# A nanobody on the helical surface of TsaB

The surface covered by this nanobody was largely helical, a patch of valine, isoleucine, leucine and aromatic side chains interspersed with lysines and a few other polar residues. It belonged to TsaB, a subunit of bacterial N6-L-threonylcarbamoyladenine synthase. Every structure and binding outcome described here was computed by a predictive model, and none was measured experimentally.

Target sequence: MVGVYKDGVKFDEITTDEHVSEALIKILENLSSKFNITKIIYANTPGSFMGLKVAYVILKTFSLVKGCEFYAVSGFSLNGGQAIRANKNLSFVLKNGEISLEKVEPVRFVLPLNLDELKLNSDTLPNYIIQAV

Starting nanobody: QVKLEESGGGLVQAGRSLRLSCAASEHTDSLQILGWFRQAPGKERESVAVILTKFGFISYADSVKGRFTISRDNAKKTLYLQMNSLKPEDTAVYYCAASKRLNIDDLSWGQGTQVTVSS

Co-folded model of the target and the binder:
């Protein structure tokens, strides 16, 4: 899910079933052909090592080459602090500042209408939750 | 550490072309990140083009898009930058960069090659 913001207000929202690396590259190329992208915001937690690392490297590379601002948010800020899918059977759950894996149903993300609703973090490094595979 | 050595720089008239080469100590398919950067006098080093090899992702700075092409030859362990329609503002030292890891914040660098574009 990708929100497109103009002057801090969401005017488009893109969803896809494709693999994250292929989808993200296609979306970035399409948007950059239509707009001058000045800021990128991604969810750097929670997530798997491979999912977060792939997103980070693609977005950081794009931001570096294009000269975009690059920020992170918590994924929990996008669904009211509810459970986020980790795998087929488990979800990430935030309780008292601690993240655990639990067998609960995830809650879908809702991107805000106004960009200023987000708590942006300049530390964009991924915060991995998954143990070594 | 990947060892990198640039070549092919020189003095060239505006509107002409130049091809830079970067010899790497490893096959380019074994490198996760490949790129060209440049630094003009009195300015910060800036990215020109970057490849994320596993994803087939290539990104160009807006100032060079449509004029420059990054490419590689795995068998020759070589990264290339084809620079067409050169402008005086392309005058800079050009650096080859690479990483064995998927970490854009940890690049190995070559020594640089000077490109000077005269009007």
């Amino acid at each position: 899910m990708v929100g497109v913001y103009k002057d801090g207000v969401k005017f488009d929202e893109i969803t896809t079933d494709e693999h994250v690396s292929e989808a993200l590259i296609k979306i970035l190329e399409n948007l950059s052909s239509k707009f001058n992208i000045t800021k990128i915001i991604y969810a750097n937690t929670p997530g798997s090592f491979m999912g977060l690392k792939v997103a980070y490297v693609i977005l950081k590379t794009f931001s570096l080459v294009k000269g975009c601002e690059f920020y992170a948010v918590s994924g929990f800020s996008l669904n009211g602090g509810q459970a986020i899918r980790a795998n087929k059977n488990l979800s990430f759950v935030l309780k008292n500042g601690e993240i655990s894996l639990e067998k609960v149903e995830p809650v879908r993300f809702v991107l805000p209408l106004n960009l200023d609703e987000l708590k942006l973090n300049s530390d964009t490094l991924p915060n991995y939750i998954i143990q070594a595979v | 550490q990947v060892k990198l050595e640039e070549s092919g720089g020189g003095l060239v008239q505006a509107g002409r072309s130049l091809r830079l080469s970067c010899a790497a100590s490893e096959h380019t398919d074994s490198l996760q990140i490949l790129g060209w950067f440049r630094q003009a006098p009195g300015k910060e080093r800036e990215s020109v083009a970057v490849i994320l090899t596993k994803f087939g992702f290539i990104s160009y700075a807006d100032s060079v898009k449509g004029r420059f092409t990054i490419s590689r030859d795995n068998a020759k362990k070589t990264l290339y930058l084809q620079m067409n329609s050169l402008k005086p503002e392309d005058t800079a030292v050009y650096y080859c960069a690479a990483s064995k890891r998927l970490n854009i914040d940890d690049l190995s660098w070559g020594q640089g090659t000077q490109v000077t574009v005269s009007s």

Residues are numbered sequentially along each chain, without an antibody numbering scheme. In the starting complex, the binder's CDR2 residues V50, L52, F55, F57 and S59 lay across the patch, while L102, I104 and D105 approached from CDR3. The framework also took part: F37 and S47 met target L64, and Y60 and D62 made polar contacts with target K66. Each variant was built on the best design so far, called the incumbent, and compared with it.

## L102→F

In the L102→F variant, predicted recognition of the target was intact. The CDR3 leucine had rested on target V57, and phenylalanine reached K53 and V54 as well. Elsewhere, binder D105 gained packing against target Y56, but binder S47 lost its hydrogen bond and binder F57 left target T61 and F62. Gains and losses may have cancelled, and leucine was retained.

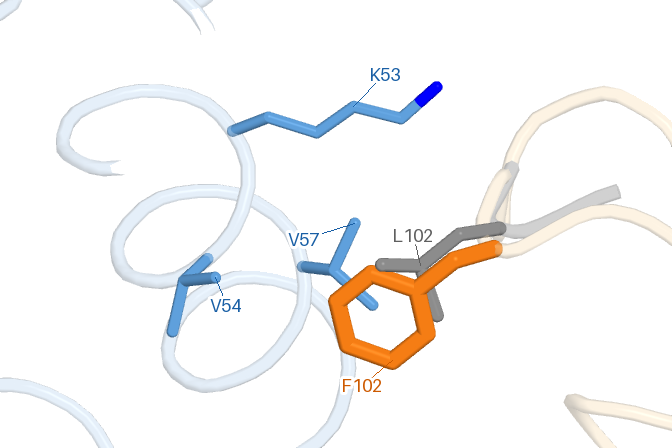
Binder L102→F beside target K53, V54 and V57, with the old side chain gray, the new one orange and the target's residues blue. Only one of the repeated predictions is pictured each time, with dashes for its possible hydrogen bonds; the discussion ignores those that don't recur across predictions.

## S59→Y

The S59→Y variant showed poorer predicted binding. Serine in CDR2 had touched target V65, whereas tyrosine lay against T61, F62 and V65 and hydrogen-bonded to the backbone of I58. However, binder F37 and S47 lost contacts with target L64, and binder F57 with target T61. The large ring perhaps found room at its neighbours' expense.

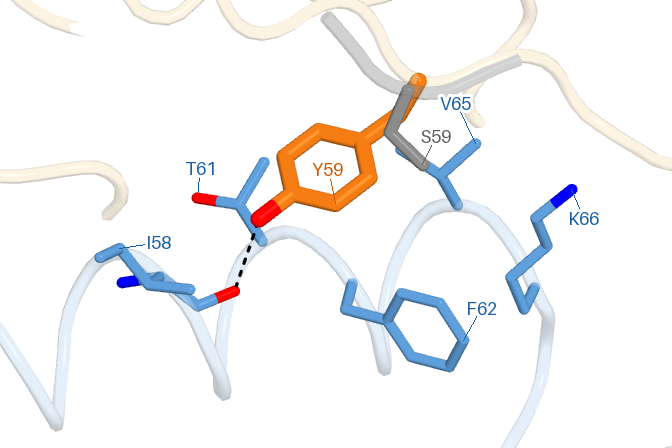
Binder S59→Y with target I58, T61, F62, V65 and K66.

## F57→H

The F57→H variant was predicted to engage the target less strongly than the incumbent did. The CDR2 phenylalanine had spanned target I25, T61 and F62. Histidine kept I25 but exchanged the others for packing and a hydrogen bond with target E29, while binder F37 left target L64. A more polar ring apparently suited this mostly apolar site less well.

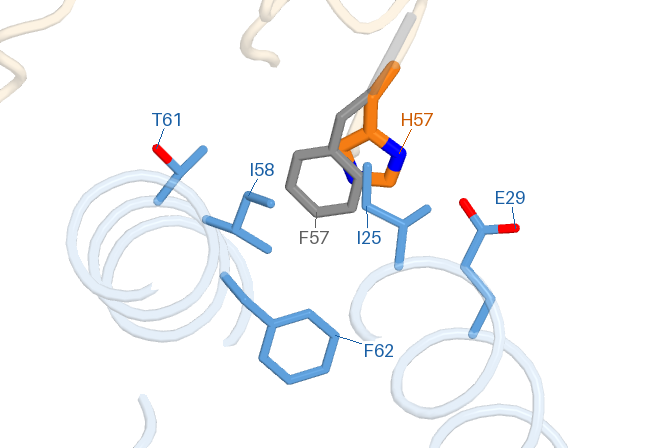
Binder F57→H among target I25, E29, I58, T61 and F62.

## I104→T

With I104→T, computed binding came out far weaker than for the incumbent. Isoleucine in CDR3 had nestled against target K60 and L64, but threonine only grazed K60 and T61. Lysine offers a hydrocarbon stem as well as a charge, and the smaller, polar threonine probably could not cover that stem and the nearby leucine.

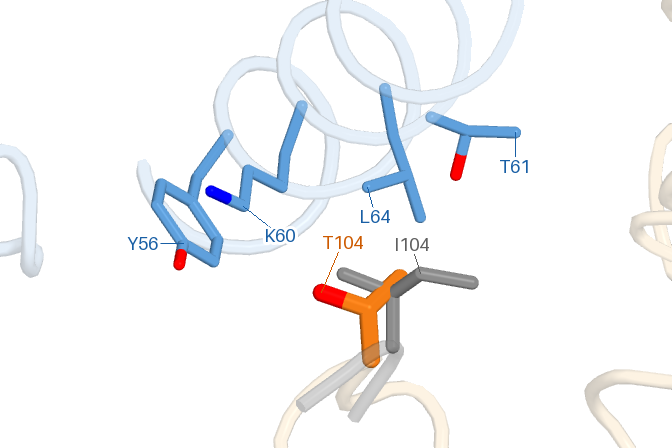
Binder I104→T near target Y56, K60, T61 and L64.

## F55→V

In the F55→V variant, modelled recognition was essentially preserved. The CDR2 ring had covered target S21, I25 and V54, and valine settled against target I58 instead. A different apolar contact seemed to compensate, although without an advantage the substitution was not adopted.

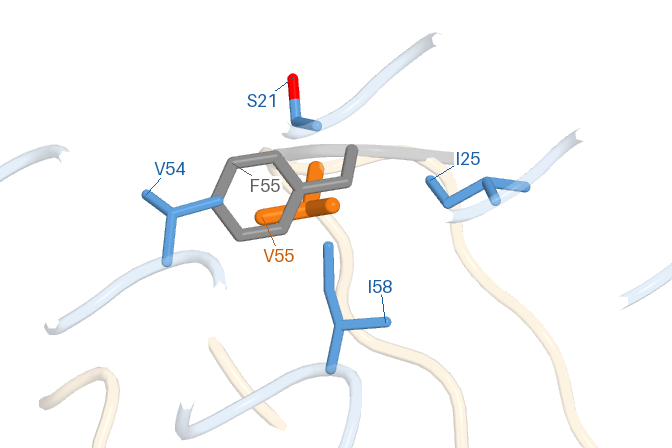
Binder F55→V with target S21, I25, V54 and I58.

## D105→R

The D105→R variant showed much poorer predicted binding. The CDR3 aspartate had formed a hydrogen bond with target Y56. With arginine, the binder could not be placed reliably, so no new contacts could be assigned. Losing that bond and bringing a long, positive side chain near target K60 were both plausible causes.

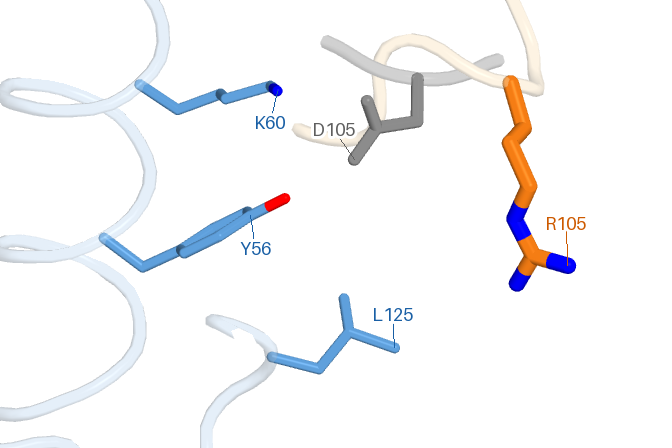
Binder D105→R, laid onto the earlier design's pose, with target Y56, K60 and L125.

## R101→E

The R101→E variant was predicted to engage the target more strongly than the incumbent did. Neither arginine nor glutamate at this CDR3 position touched the target consistently, so direct contacts did not explain the gain. The charge reversal might have suited the lysine-bearing surface from a distance, or altered the loop's conformation. This variant became the incumbent, and E101 was carried forward.

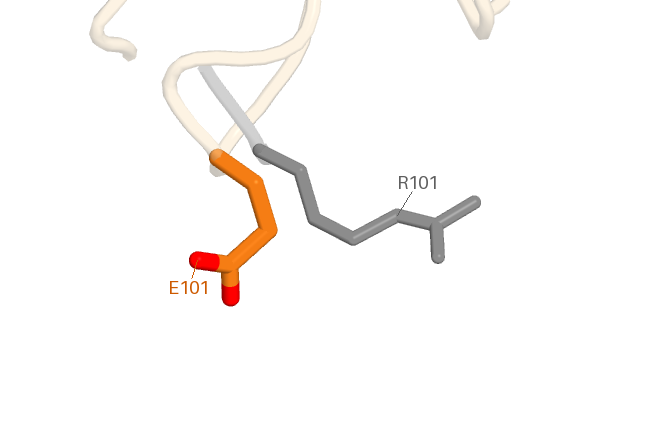
Binder R101→E, with no target residue close enough to be drawn.

## F55→A

With F55→A, predicted binding was weaker than for the new incumbent. Where phenylalanine had lain against target S21, I25 and V54, alanine merely brushed I25. Binder F37 and S47 also lost their packing against target L64. Unlike valine, alanine was presumably too small to find a replacement contact.

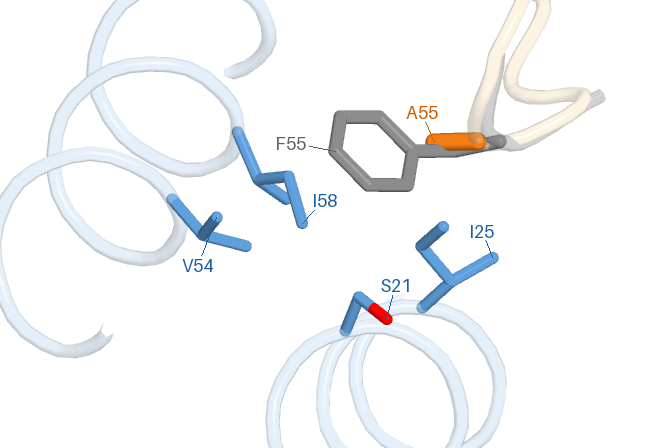
Binder F55→A beside target S21, I25, V54 and I58.

## S59→Q

In the S59→Q variant, predicted recognition of the target was better. Glutamine kept the serine's contact with target V65 and extended to F62, although binder S47 ceased to pack against target L64. A slender, flexible side chain may have supplied reach without the wider disturbance seen with tyrosine. Q59 joined E101 in the incumbent.

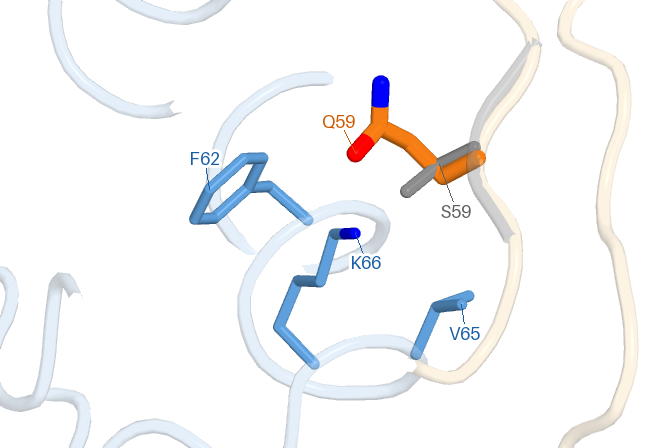
Binder S59→Q with target F62, V65 and K66.

## F57→I

The F57→I variant showed far poorer computed binding. In the incumbent, phenylalanine bridged target I25, I58, T61 and F62, of which isoleucine retained only I25. The losses spread, with binder F37, L52 and F55 parting from target L64, T61 and I25, respectively. Together with the histidine result, this suggested that the site favored a side chain both broad and apolar.

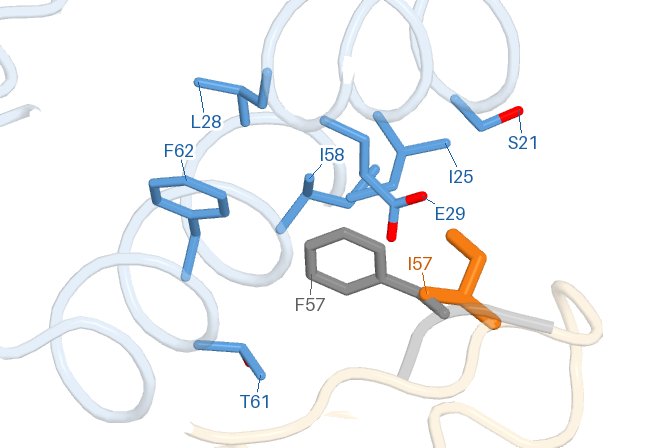
Binder F57→I among target S21, I25, L28, E29, I58, T61 and F62.

## L102→M

The L102→M variant was predicted to engage the target about as strongly as the incumbent did. Methionine leaned on target V57 just as leucine had, and binder F55 gained a contact with target I58. As with phenylalanine, one sizeable apolar group seemed to serve as well as another, and L102 stayed.

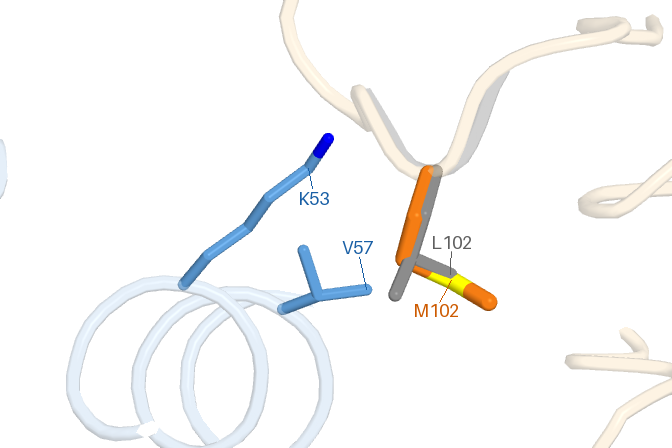
Binder L102→M next to target K53 and V57.

## V50→I

With V50→I, modelled binding came out about equal to that of the incumbent. Both side chains at this CDR2 position sat against target T61 and V65. The extra carbon was accommodated but found no new partner, and valine was kept.

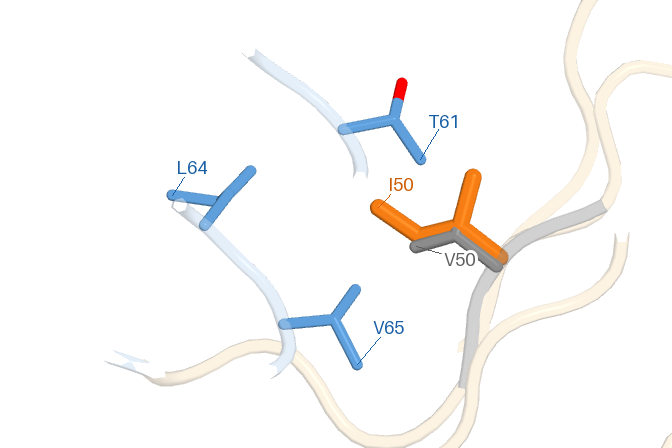
Binder V50→I with target T61, L64 and V65.

## F55→W

In the F55→W variant, recognition was predicted to remain intact. Tryptophan preserved the packing against target S21, I25 and V54 and added a hydrogen bond to S21. Meanwhile, binder F57 lost touch with target T61 and F62, which may have offset the new bond. The incumbent stood.

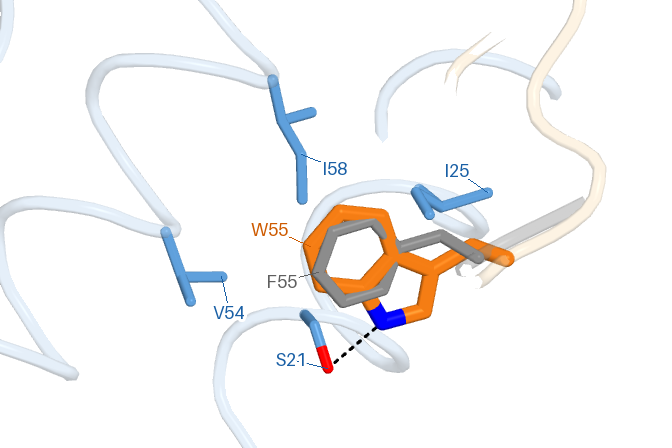
Binder F55→W near target S21, I25, V54 and I58.

## F55→T

The F55→T variant showed poorer predicted binding. Threonine held target I25 but gave up S21 and V54, and binder L52 separated from target T61. Because the similarly shaped valine had been tolerated, albeit in an earlier incumbent, the polar hydroxyl was a likelier cause than size alone.

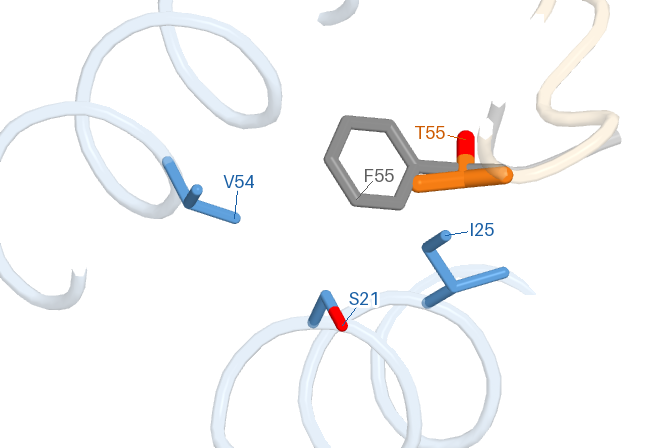
Binder F55→T beside target S21, I25 and V54.

## F55→I

In the prediction, the F55→I variant engaged the target about as strongly as the incumbent did. Like valine, isoleucine traded target S21, I25 and V54 for I58. This supported the inference that apolar bulk mattered more here than aromaticity. Phenylalanine remained in place.

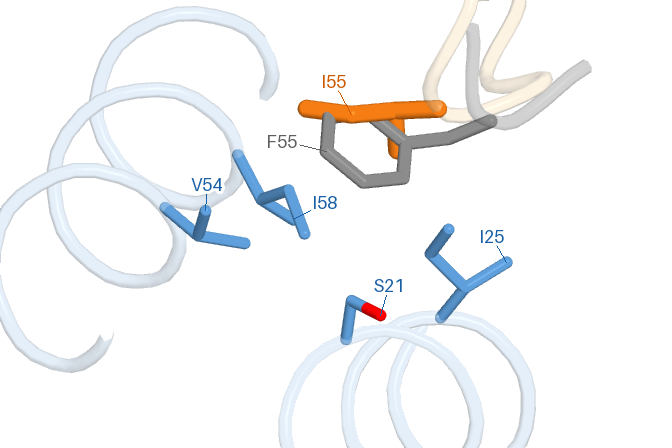
Binder F55→I with target S21, I25, V54 and I58.

## I104→D

With I104→D, predicted binding was far weaker than for the incumbent. Isoleucine had fitted against target K60 and L64, whereas the aspartate variant yielded no dependable arrangement of the complex. A carboxylate could in principle pair with the lysine, but this result and that of threonine both pointed to a need for apolar packing.

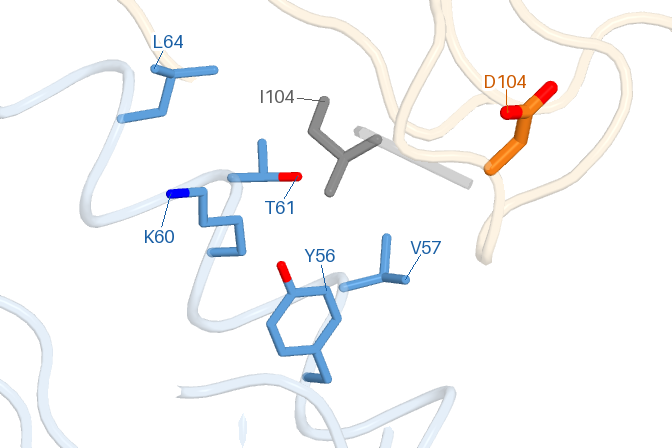
Binder I104→D, laid onto the earlier design's pose, with target Y56, V57, K60, T61 and L64.

## R101→E with S59→Q

The best design overall carried R101→E and S59→Q. Its predicted binding was far better than that of the starting nanobody, and its interface was modelled with moderate confidence.

Final nanobody: QVKLEESGGGLVQAGRSLRLSCAASEHTDSLQILGWFRQAPGKERESVAVILTKFGFIQYADSVKGRFTISRDNAKKTLYLQMNSLKPEDTAVYYCAASKELNIDDLSWGQGTQVTVSS

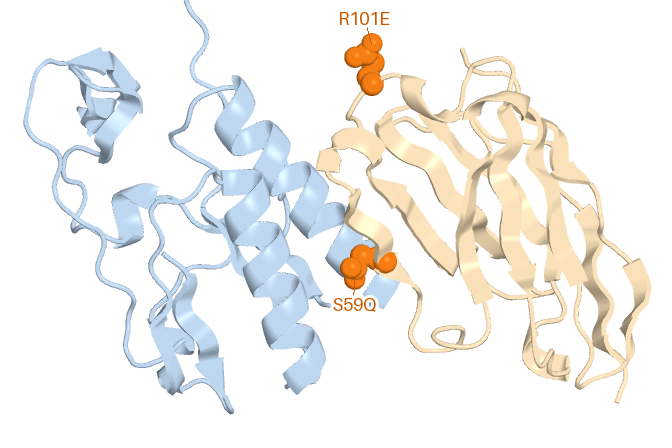
The whole final complex, with the target pale blue, the binder pale orange and the side chains from S59→Q and R101→E as orange spheres.

## What the predictions favored

The predictions favored an apolar core built around binder F57 and I104. Position 57 did best with a nonpolar aromatic ring across target I25, I58, T61 and F62, and position 104 with a hydrophobic side chain against target K60 and L64. Binder D105, hydrogen-bonded to target Y56, was much preferred to arginine. Binder L52 and the framework contacts with target L64, V65 and K66 completed the interface, although those binder residues were never varied.

Other binder positions allowed more latitude. Position 55 accepted phenylalanine, tryptophan, valine or isoleucine, position 102 accepted leucine, phenylalanine or methionine, and position 50 accepted valine or isoleucine. The predicted gains came from glutamine at 59, which reached target F62, and from glutamate at 101, which had no stable partner on the target.

The substitutions to avoid in the binder, on these predictions, were small polar or acidic residues at 104, arginine at 105, histidine or isoleucine at 57, alanine or threonine at 55, and tyrosine at 59. An added hydrogen bond was no assurance of progress: those formed at positions 55, 57 and 59 each came with lost packing elsewhere, and none of those variants improved predicted binding.